# Interface swaps in a nanobody against a DUF2171 protein

The target is the DUF2171 domain-containing protein of Novosphingobium sp. TH158.

Target sequence: MQVVGSDGEHVGTVDGVEGERIKLTRAESGTDTDGGHRFLPIELVAAVEGDMVRLSTSAAQARQRVTAG

Starting nanobody, numbered sequentially along the chain: QVKLQESGGGLVQPGGSLRLSCASSVPSSASWDRGWYRQAPGKQRELVAGITSTGTTNYADSVKGRFTISRDDAKNTVFLQMNSLTTEDTAVYYCNAELSIDRFSLDYWGQGTQVTVSS

In silico complex, binder last:
């Protein structure tokens, strides 16, 4: 399931949910969190639509909220 | 942190009415299924009313026609209008929010609000 910002830009792919966080696949990012899973706070979720999770912030803003797990 | 806060509980006479509210700290809850459950002393928690993300409602047989669930997604709030209350409605009422993401699900519960129906 794909995760997109409010602007529709791709943020990552769902790999799980833990407590109050969405776990993203690490392979999709290839970014500054290589070697660990990335997490987004569940509070950023605006909608779950078909095969997609839409966030309440832009993809760029959402990437600033990503944490290494 | 996801938090649910119930309000509107209290003491009411038989035949009376109460309106419960449950506010959520999650932004935009349109994709969440919401519900009200209750637990009387010595009994298991039971579903009272549910409302899906698409607006489909479901009620326990014991409350059909007397209770109405509704949601205001702009305020991240779900309501339970309780009419024609009887002593058998006395319980702690809990609100619930559930979100399905892919094959995974999350659910959250409020702390509960006491409803007491007594003359």
């Amino acid at each position: 399931m794909q995760v997109v910002g409010s602007d529709g830009e791709h943020v990552g792919t769902v790999d799980g949910v833990e407590g109050e966080r969405i776990k993203l696949t690490r392979a999709e990012s290839g970014t500054d969190t290589d070697g660990g899973h990335r997490f987004l706070p569940i509070e950023l979720v605006a909608a779950v639509e078909g095969d997609m999770v839409r966030l309440s912030t832009s993809a760029a803003q959402a990437r600033q909220r990503v944490t290494a797990g | 942190q996801v938090k649910l806060q119930e309000s509107g509980g209290g003491l009411v006479q038989p035949g009376g009415s109460l309106r419960l509210s449950c506010a959520s700290s999650v932004p935009s809850s349109a994709s969440w299924d919401r519900g009200w459950y209750r637990q009387a002393p010595g009994k298991q928690r039971e579903l009272v009313a549910g409302i899906t993300s698409t607006g489909t409602t479901n009620y326990a047989d014991s409350v059909k026609g007397r209770f109405t669930i509704s949601r205001d997604d702009a305020k991240n709030t779900v309501f339970l209008q309780m009419n024609s209350l009887t002593t058998e409605d006395t319980a702690v009422y809990y609100c619930n929010a559930e979100l399905s993401i892919d094959r995974f699900s999350l659910d959250y519960w409020g702390q509960g609000t006491q409803v007491t129906v007594s003359s």

All structures and effects on binding described here are computed, not measured.

## CDR1 and nearby CDR3 positions

In round 1, S31R+L106G is classified as reducing predicted affinity, so the starting design remains the parent sequence. Ser31 in the binder's CDR1 lies against target Ala47 and Val48 and hydrogen-bonds to the Val48 backbone, while Leu106 in CDR3 covers target Val17 and Ile42. The variant cannot be placed reliably on the target. Arginine may crowd the serine's site and glycine gives up a hydrophobic side chain, but their effects cannot be separated.

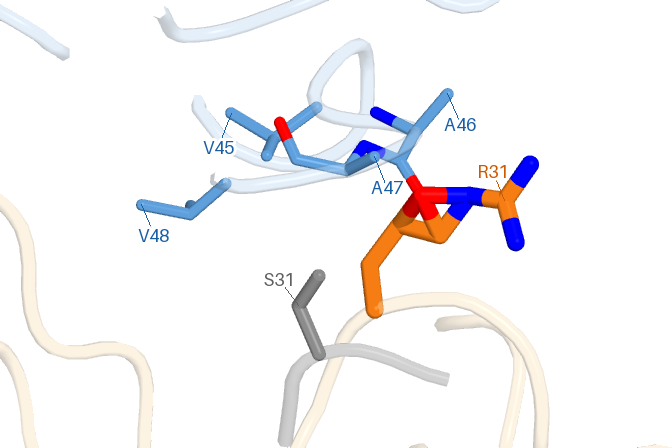
S31R beside target Val45, Ala46, Ala47 and Val48, with the old side chain in gray, the new one in orange and target residues in blue. The close-ups each come from a single predicted structure, whose polar contacts are dashed; the text counts only contacts that most of the models share.

In round 2, predicted affinity for the P27V+S31A variant stays about the same, and the parent is kept. In CDR1, Val27 lacks the contact that Pro27 makes with target Glu43, and Ala31 still touches target Ala47 but loses the hydrogen bond. Binder Gln1 also loses its bond to target Glu43, while binder Leu99 shifts from target Val48 to Ile42. These contacts appear dispensable here, or else the rearrangement compensates for them.

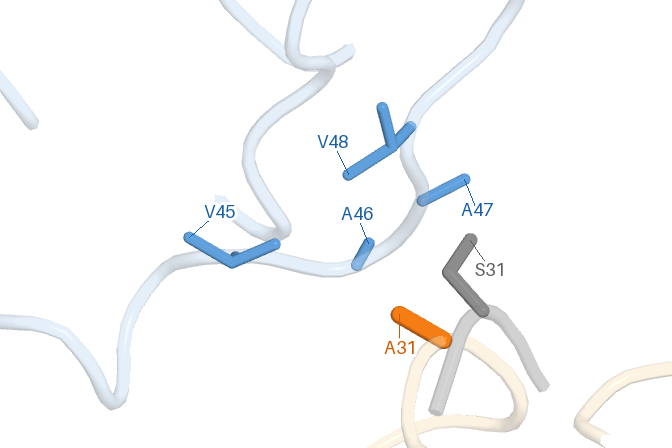
S31A with target residues Val45 to Val48.

If S31D+S100R+Y108E is made, as in round 3, predicted binding stays roughly put, and the swaps are not adopted. In the parent, Ser31 bonds to target Val48, CDR3 Ser100 only grazes that valine, and CDR3 Tyr108 hydrogen-bonds to the backbone of target Gly19. The variant's pose is uncertain, so contacts cannot explain why the new charges are tolerated.

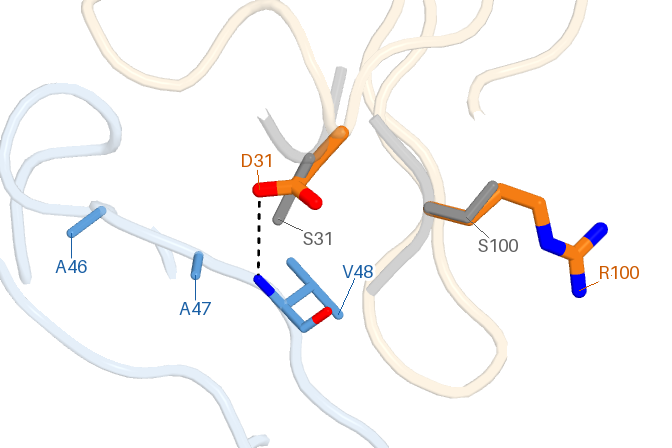
S31D+S100R near target Ala46, Ala47 and Val48.

## CDR3 along target Val14 to Glu20

Round 4 assesses L106Y+Y108K, which is predicted to bind more strongly than the parent sequence. Binder Tyr106 keeps the leucine's contacts with target Val17 and Ile42 and extends to Gly19 and Glu20. Binder Lys108 exchanges the old backbone hydrogen bond for a salt bridge with target Glu20, and binder Leu99 gains packing against target Ile42 and Val45. A broad ring and a neighboring positive charge plausibly suit this hydrophobic patch with an acidic edge. Both swaps are carried forward.

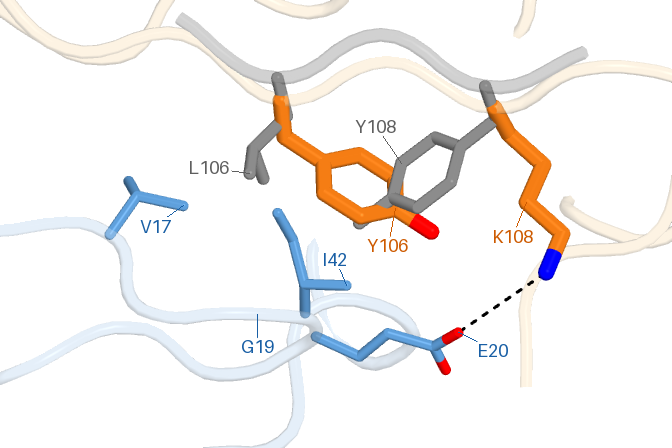
L106Y+Y108K with target Val17, Gly19, Glu20 and Ile42.

Introduced in round 5, L99Y+F104L+S105R gives a severely compromised predicted affinity and is discarded. In the parent's CDR3, Leu99 rests on target Ile42, Val45 and Val48, Phe104 lies along target Val14 to Val17, and Ser105 skims Val17. No dependable pose emerges for the variant. Tyrosine may be too large for the leucine's site, and Leu104 may cover the target strand less well than a flat ring does.

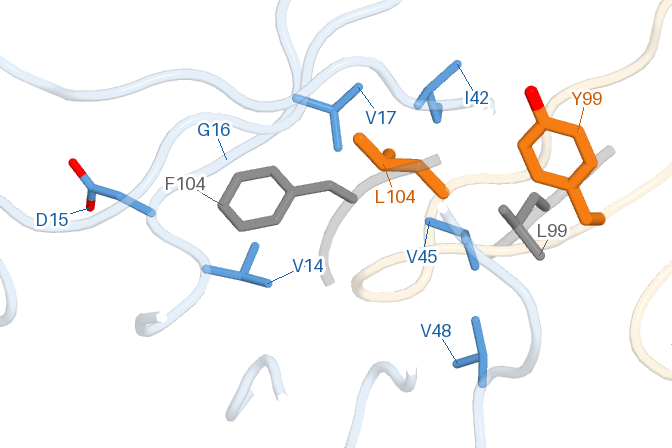
L99Y+F104L with target Val14 to Val17, Ile42, Val45 and Val48.

The round 6 mutant, S31F+Y106L, is computed to be affinity-reducing and is set aside. It removes the serine hydroxyl that bonds to target Val48, along with the ring that spans target Val17, Gly19, Glu20 and Ile42. Its own contacts are unresolved. The result fits a preference for tyrosine at binder position 106, although the bulky Phe31 in CDR1 could also be responsible.

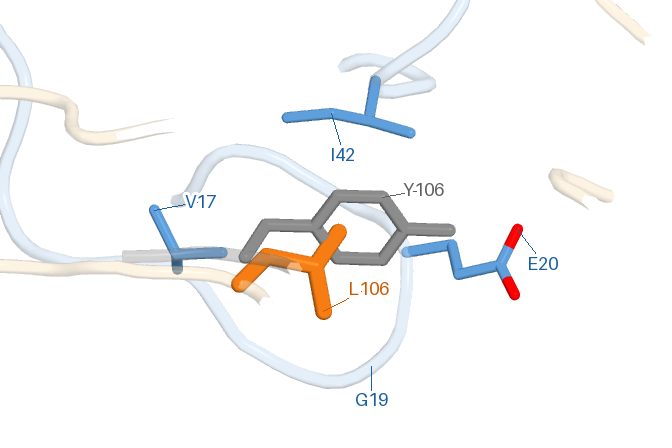
Y106L beside target Val17, Gly19, Glu20 and Ile42.

In round 7, predicted affinity for the S100Y+D102G+F104Y variant goes up, and it becomes the parent sequence. Binder Tyr104 preserves the packing along target Val14 to Val17 and adds a hydrogen bond to the Asp15 backbone. Binder Gly102 gives up most of the aspartate's contact with target Met1, and Tyr100, like the serine before it, hardly reaches target Val48. The added bond is an appealing explanation, but glycine may also ease the loop's turn, and neither change is tested alone.

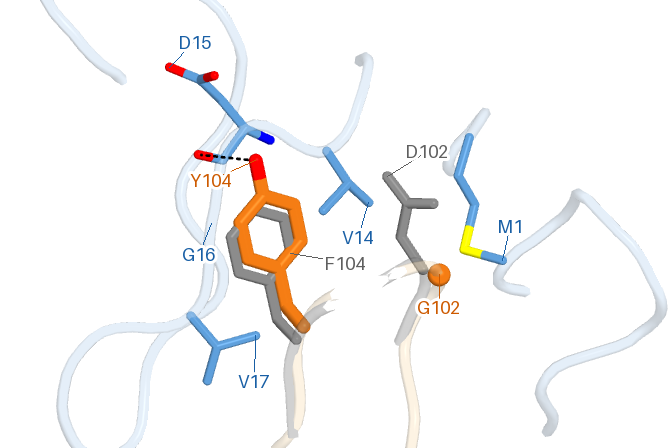
D102G+F104Y with target Met1 and Val14 to Val17.

## The CDR1 flank and the contacts around target Glu20

When S28Y+K108Y is made in round 8, predicted binding goes down sharply, and the parent stands. Ser28 in CDR1 sits against target Ala46, where a tyrosine may not fit. Restoring tyrosine at binder position 108 also removes the charge that pairs with target Glu20. Without a trustworthy model of the complex, both explanations remain inferences.

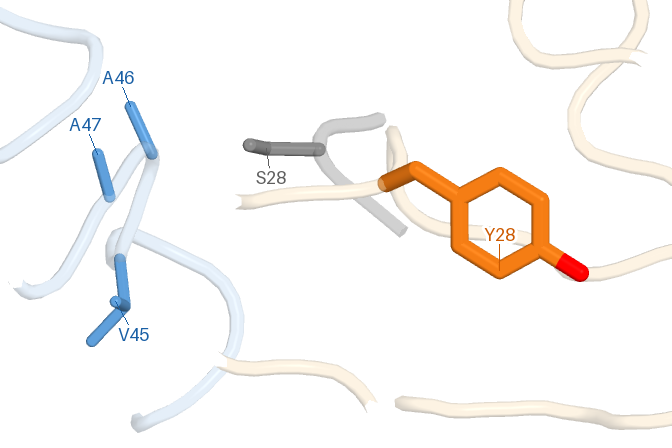
S28Y next to target Val45, Ala46 and Ala47.

Round 9 assesses Y104I+Y106P+K108R, which is expected to bind far less strongly than the parent and is dropped. In the parent, Tyr104 hydrogen-bonds to target Asp15, while Tyr106 now hydrogen-bonds to target Glu20 alongside the Lys108 salt bridge. The variant has no well-defined pose. Arginine conserves the charge, but both rings and their hydroxyls are gone, and proline may distort CDR3.

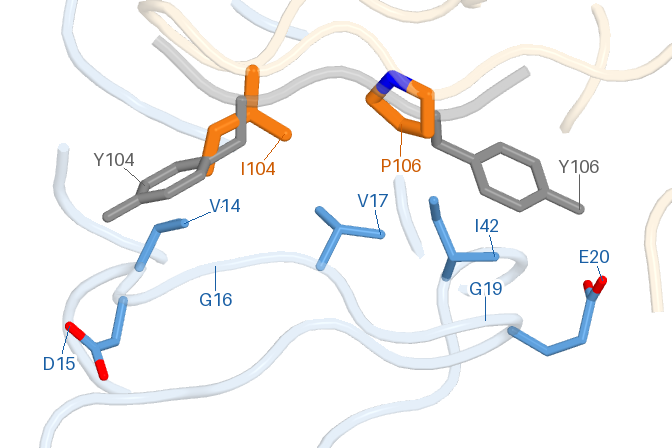
Y104I+Y106P with target Val14 to Val17, Gly19, Glu20 and Ile42.

Introduced in round 10, S28K+G102E+Y106V compromises predicted affinity and is not retained. Binder Lys28 only brushes target Val45 and Ala46, and Val106 keeps just Ile42 among the tyrosine's target partners. Binder Glu102 gains packing on target Met1 and Val14 and a hydrogen bond to the Met1 backbone, but binder Tyr104 loses target Val14 and Asp15. The new contacts at the loop tip apparently fail to repay the losses elsewhere.

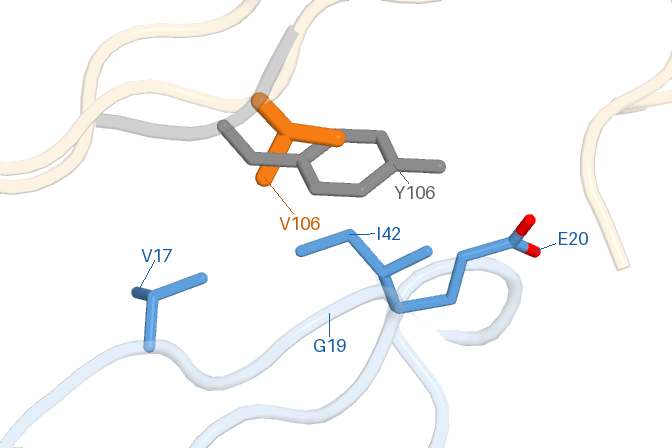
Y106V with target Val17, Gly19, Glu20 and Ile42.

## The CDR3 tip near target Met1

In round 11, G102L+K108R is classified as strongly reducing predicted affinity and is rejected. The parent's Gly102 scarcely meets target Met1, and its Lys108 pairs with target Glu20; the replacements cannot be located with confidence. Leucine may hinder a turn that glycine allows, or arginine may fit the salt bridge poorly despite carrying the same charge.

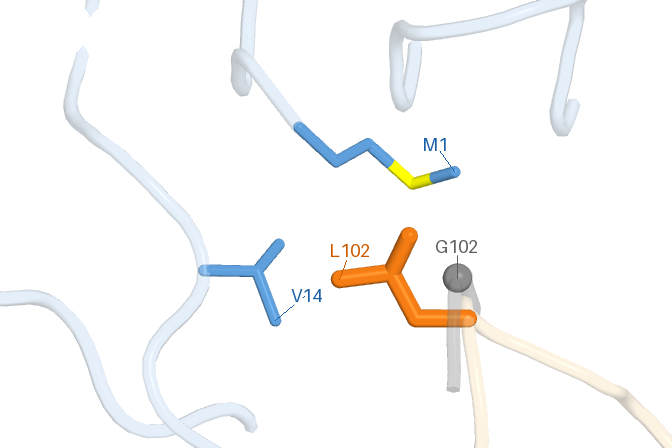
G102L near target Met1 and Val14.

In round 12, predicted affinity for the I101N+G102V+S105G variant falls steeply, leaving the parent unchanged. Binder Ile101 nestles among target Met1, Val14 and Ile22, whereas binder Gly102 and Ser105 make only glancing contact. The variant yields no reliable pose. Placing polar asparagine in that hydrophobic cluster is a likely cost, and moving the glycine may also change the loop's shape.

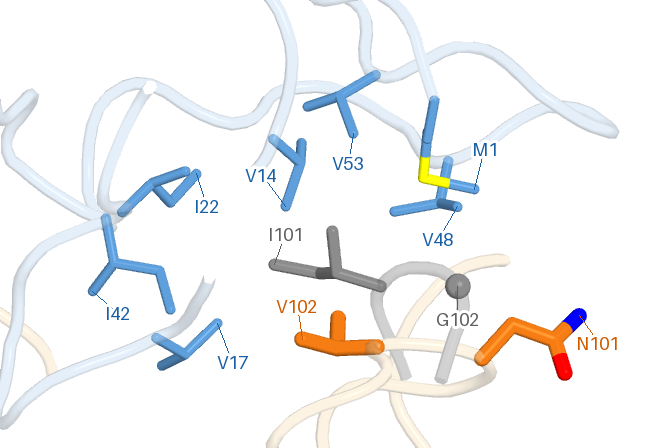
I101N+G102V, laid onto the earlier design's pose, with target residues including Met1, Val14, Val17 and Ile22.

## The CDR3 face over target Val17

If Y104G+Y106A is made, as in round 13, modelled binding goes down, and the parent is kept. The tyrosines' packing and hydrogen bonds give way to faint contacts, from binder Gly104 to target Val17 and from binder Ala106 to target Val17, Gly19 and Ile42. Binder Ile101 picks up target Ile42, but this seems too little to replace the surface covered by the rings.

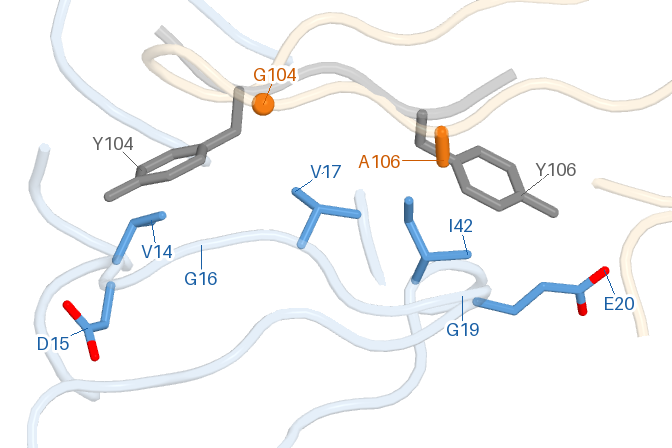
Y104G+Y106A with target Val14 to Val17, Gly19, Glu20 and Ile42.

Round 14 assesses S105R+Y106R, which is predicted to bind much less strongly than the parent and goes no further. Binder Ser105 has little contact to lose, but Tyr106 both bonds to target Glu20 and covers the nonpolar Val17 and Ile42. The new arrangement is uncertain. Adjacent arginines probably match this partly hydrophobic surface poorly, even with an acidic residue nearby.

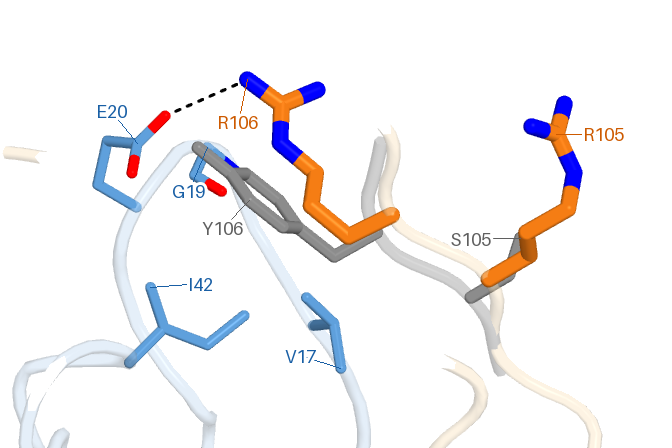
S105R+Y106R beside target Val17, Gly19, Glu20 and Ile42.

Introduced in round 15, Y104R+S105N lowers predicted affinity and is not carried forward. Where binder Tyr104 lies along target Val14 to Val17 and bonds to Asp15, Arg104 merely grazes Val17 and forms no salt bridge with the aspartate. Binder Asn105 loses the serine's marginal contact. This suggests that the strand, left open at target Gly16, is better served by a flat ring than by a complementary charge.

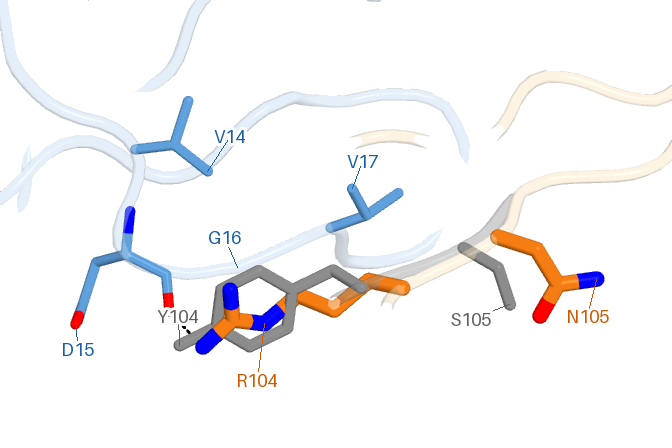
Y104R+S105N along target Val14, Asp15, Gly16 and Val17.

The round 16 mutant, Y104E+Y106N, is computed to be strongly affinity-reducing and is discarded. Smaller polar side chains replace the rings on either side of target Val17, and no convincing complex is obtained. Lost packing is again a reasonable inference, perhaps compounded by repulsion between binder Glu104 and target Asp15.

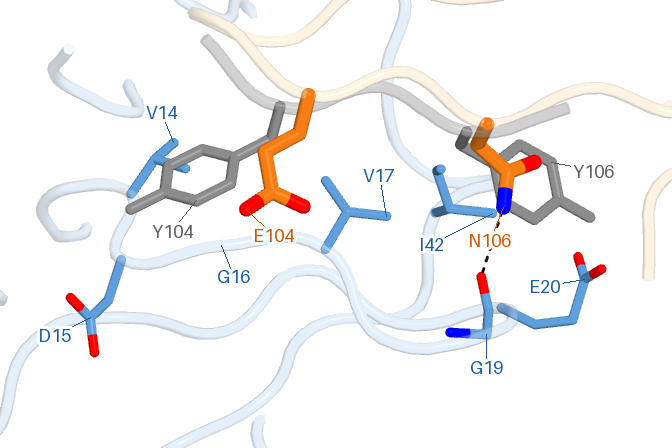
Y104E+Y106N with target Val14 to Val17, Gly19, Glu20 and Ile42.

## CDR1 and CDR3 around the target helix

In round 17, predicted affinity for the V26M+Y100H variant rises greatly, and it becomes the parent sequence. Neither valine nor methionine at CDR1 position 26 holds a steady target contact, and binder His100 is as marginal to target Val48 as the tyrosine it replaces. Instead, binder Pro27 gains packing against target Glu43, Val45 and Ser56. Binder Ser28, Leu99 and Tyr106 lose their contacts with target Ala46, Ile42 and Gly19, respectively. The swapped residues' own contacts do not explain the gain, which may come from repositioning of the loops.

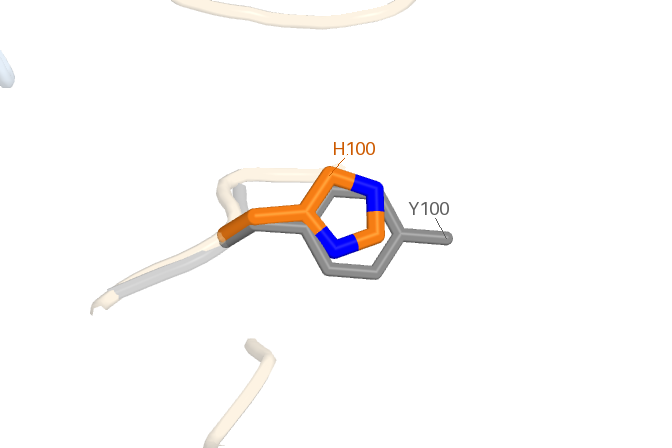
Y100H, with no target residue close enough to be drawn.

When P27N+Y106K is made in round 18, predicted binding drops sharply, and the parent is retained. Binder Asn27 loses the proline's packing on target Glu43, Val45 and Ser56, and framework Val2 also leaves target Glu43. Binder Lys106 forms a salt bridge with target Glu20, bonds to the Gly19 backbone and keeps Ile42, which binder Leu99 regains, but it no longer covers target Val17. The added polar contacts apparently cannot offset the lost packing.

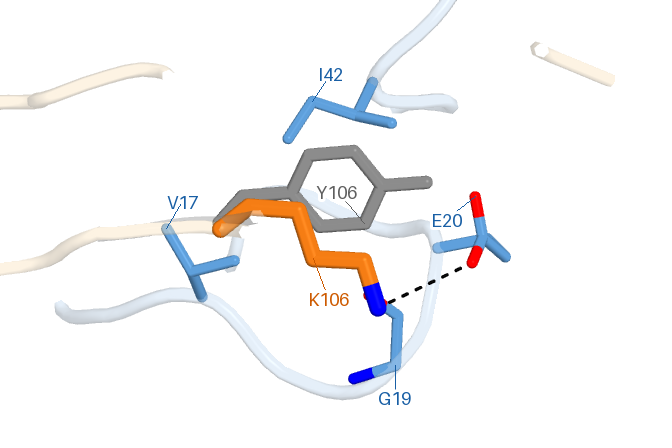
Y106K with target Val17, Gly19, Glu20 and Ile42.

## The whole interface

The best design is the round 17 variant, which differs from the start by V26M+S100H+D102G+F104Y+L106Y+Y108K. It is predicted to bind far better than the starting nanobody, and its interface is modelled with moderate confidence.

Final sequence: QVKLQESGGGLVQPGGSLRLSCASSMPSSASWDRGWYRQAPGKQRELVAGITSTGTTNYADSVKGRFTISRDDAKNTVFLQMNSLTTEDTAVYYCNAELHIGRYSYDKWGQGTQVTVSS

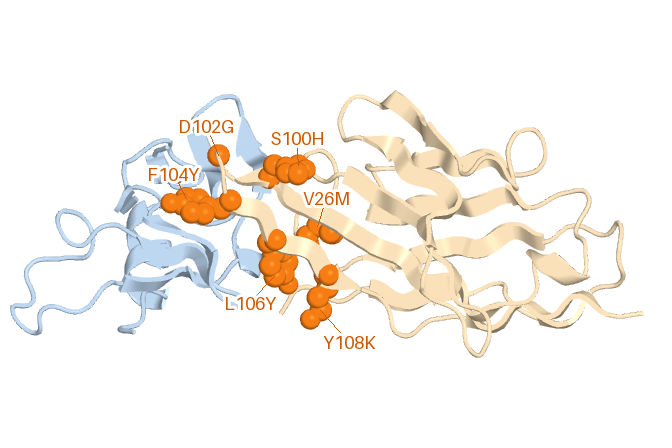
The final complex, with the target in pale blue, the binder in pale orange and side chains that differ from the start as orange spheres.

The predictions favor a CDR3 that covers the target's hydrophobic surface and makes polar contacts at its edge. Binder Leu99 supplies aliphatic packing against target Val45 and Val48, as Ile101 does against target Met1, Val14, Val17 and Ile22. Tyrosine is preferred at binder position 104, along target Val14 to Val17, and at 106, where it covers target Val17 and Ile42 and hydrogen-bonds to Glu20. Binder Lys108 adds a salt bridge to the same glutamate.

In CDR1, the models favor Pro27 against target Glu43, Val45 and Ser56, with framework Gln1 and Val2 also meeting Glu43, and a small residue such as Ser31 beside target Ala47 and Val48. Binder Met26, His100 and Gly102 accompany predicted gains despite little direct contact, possibly by shaping the loops.

Because every round combines swaps, preferences at single positions remain inferences. With that limit, the predictions argue against replacing the tyrosine at binder position 104 or 106 with a small, aliphatic, polar or charged residue, making position 101 polar, adding bulk at 28, 31, 99 or 102, or exchanging Lys108, even for arginine.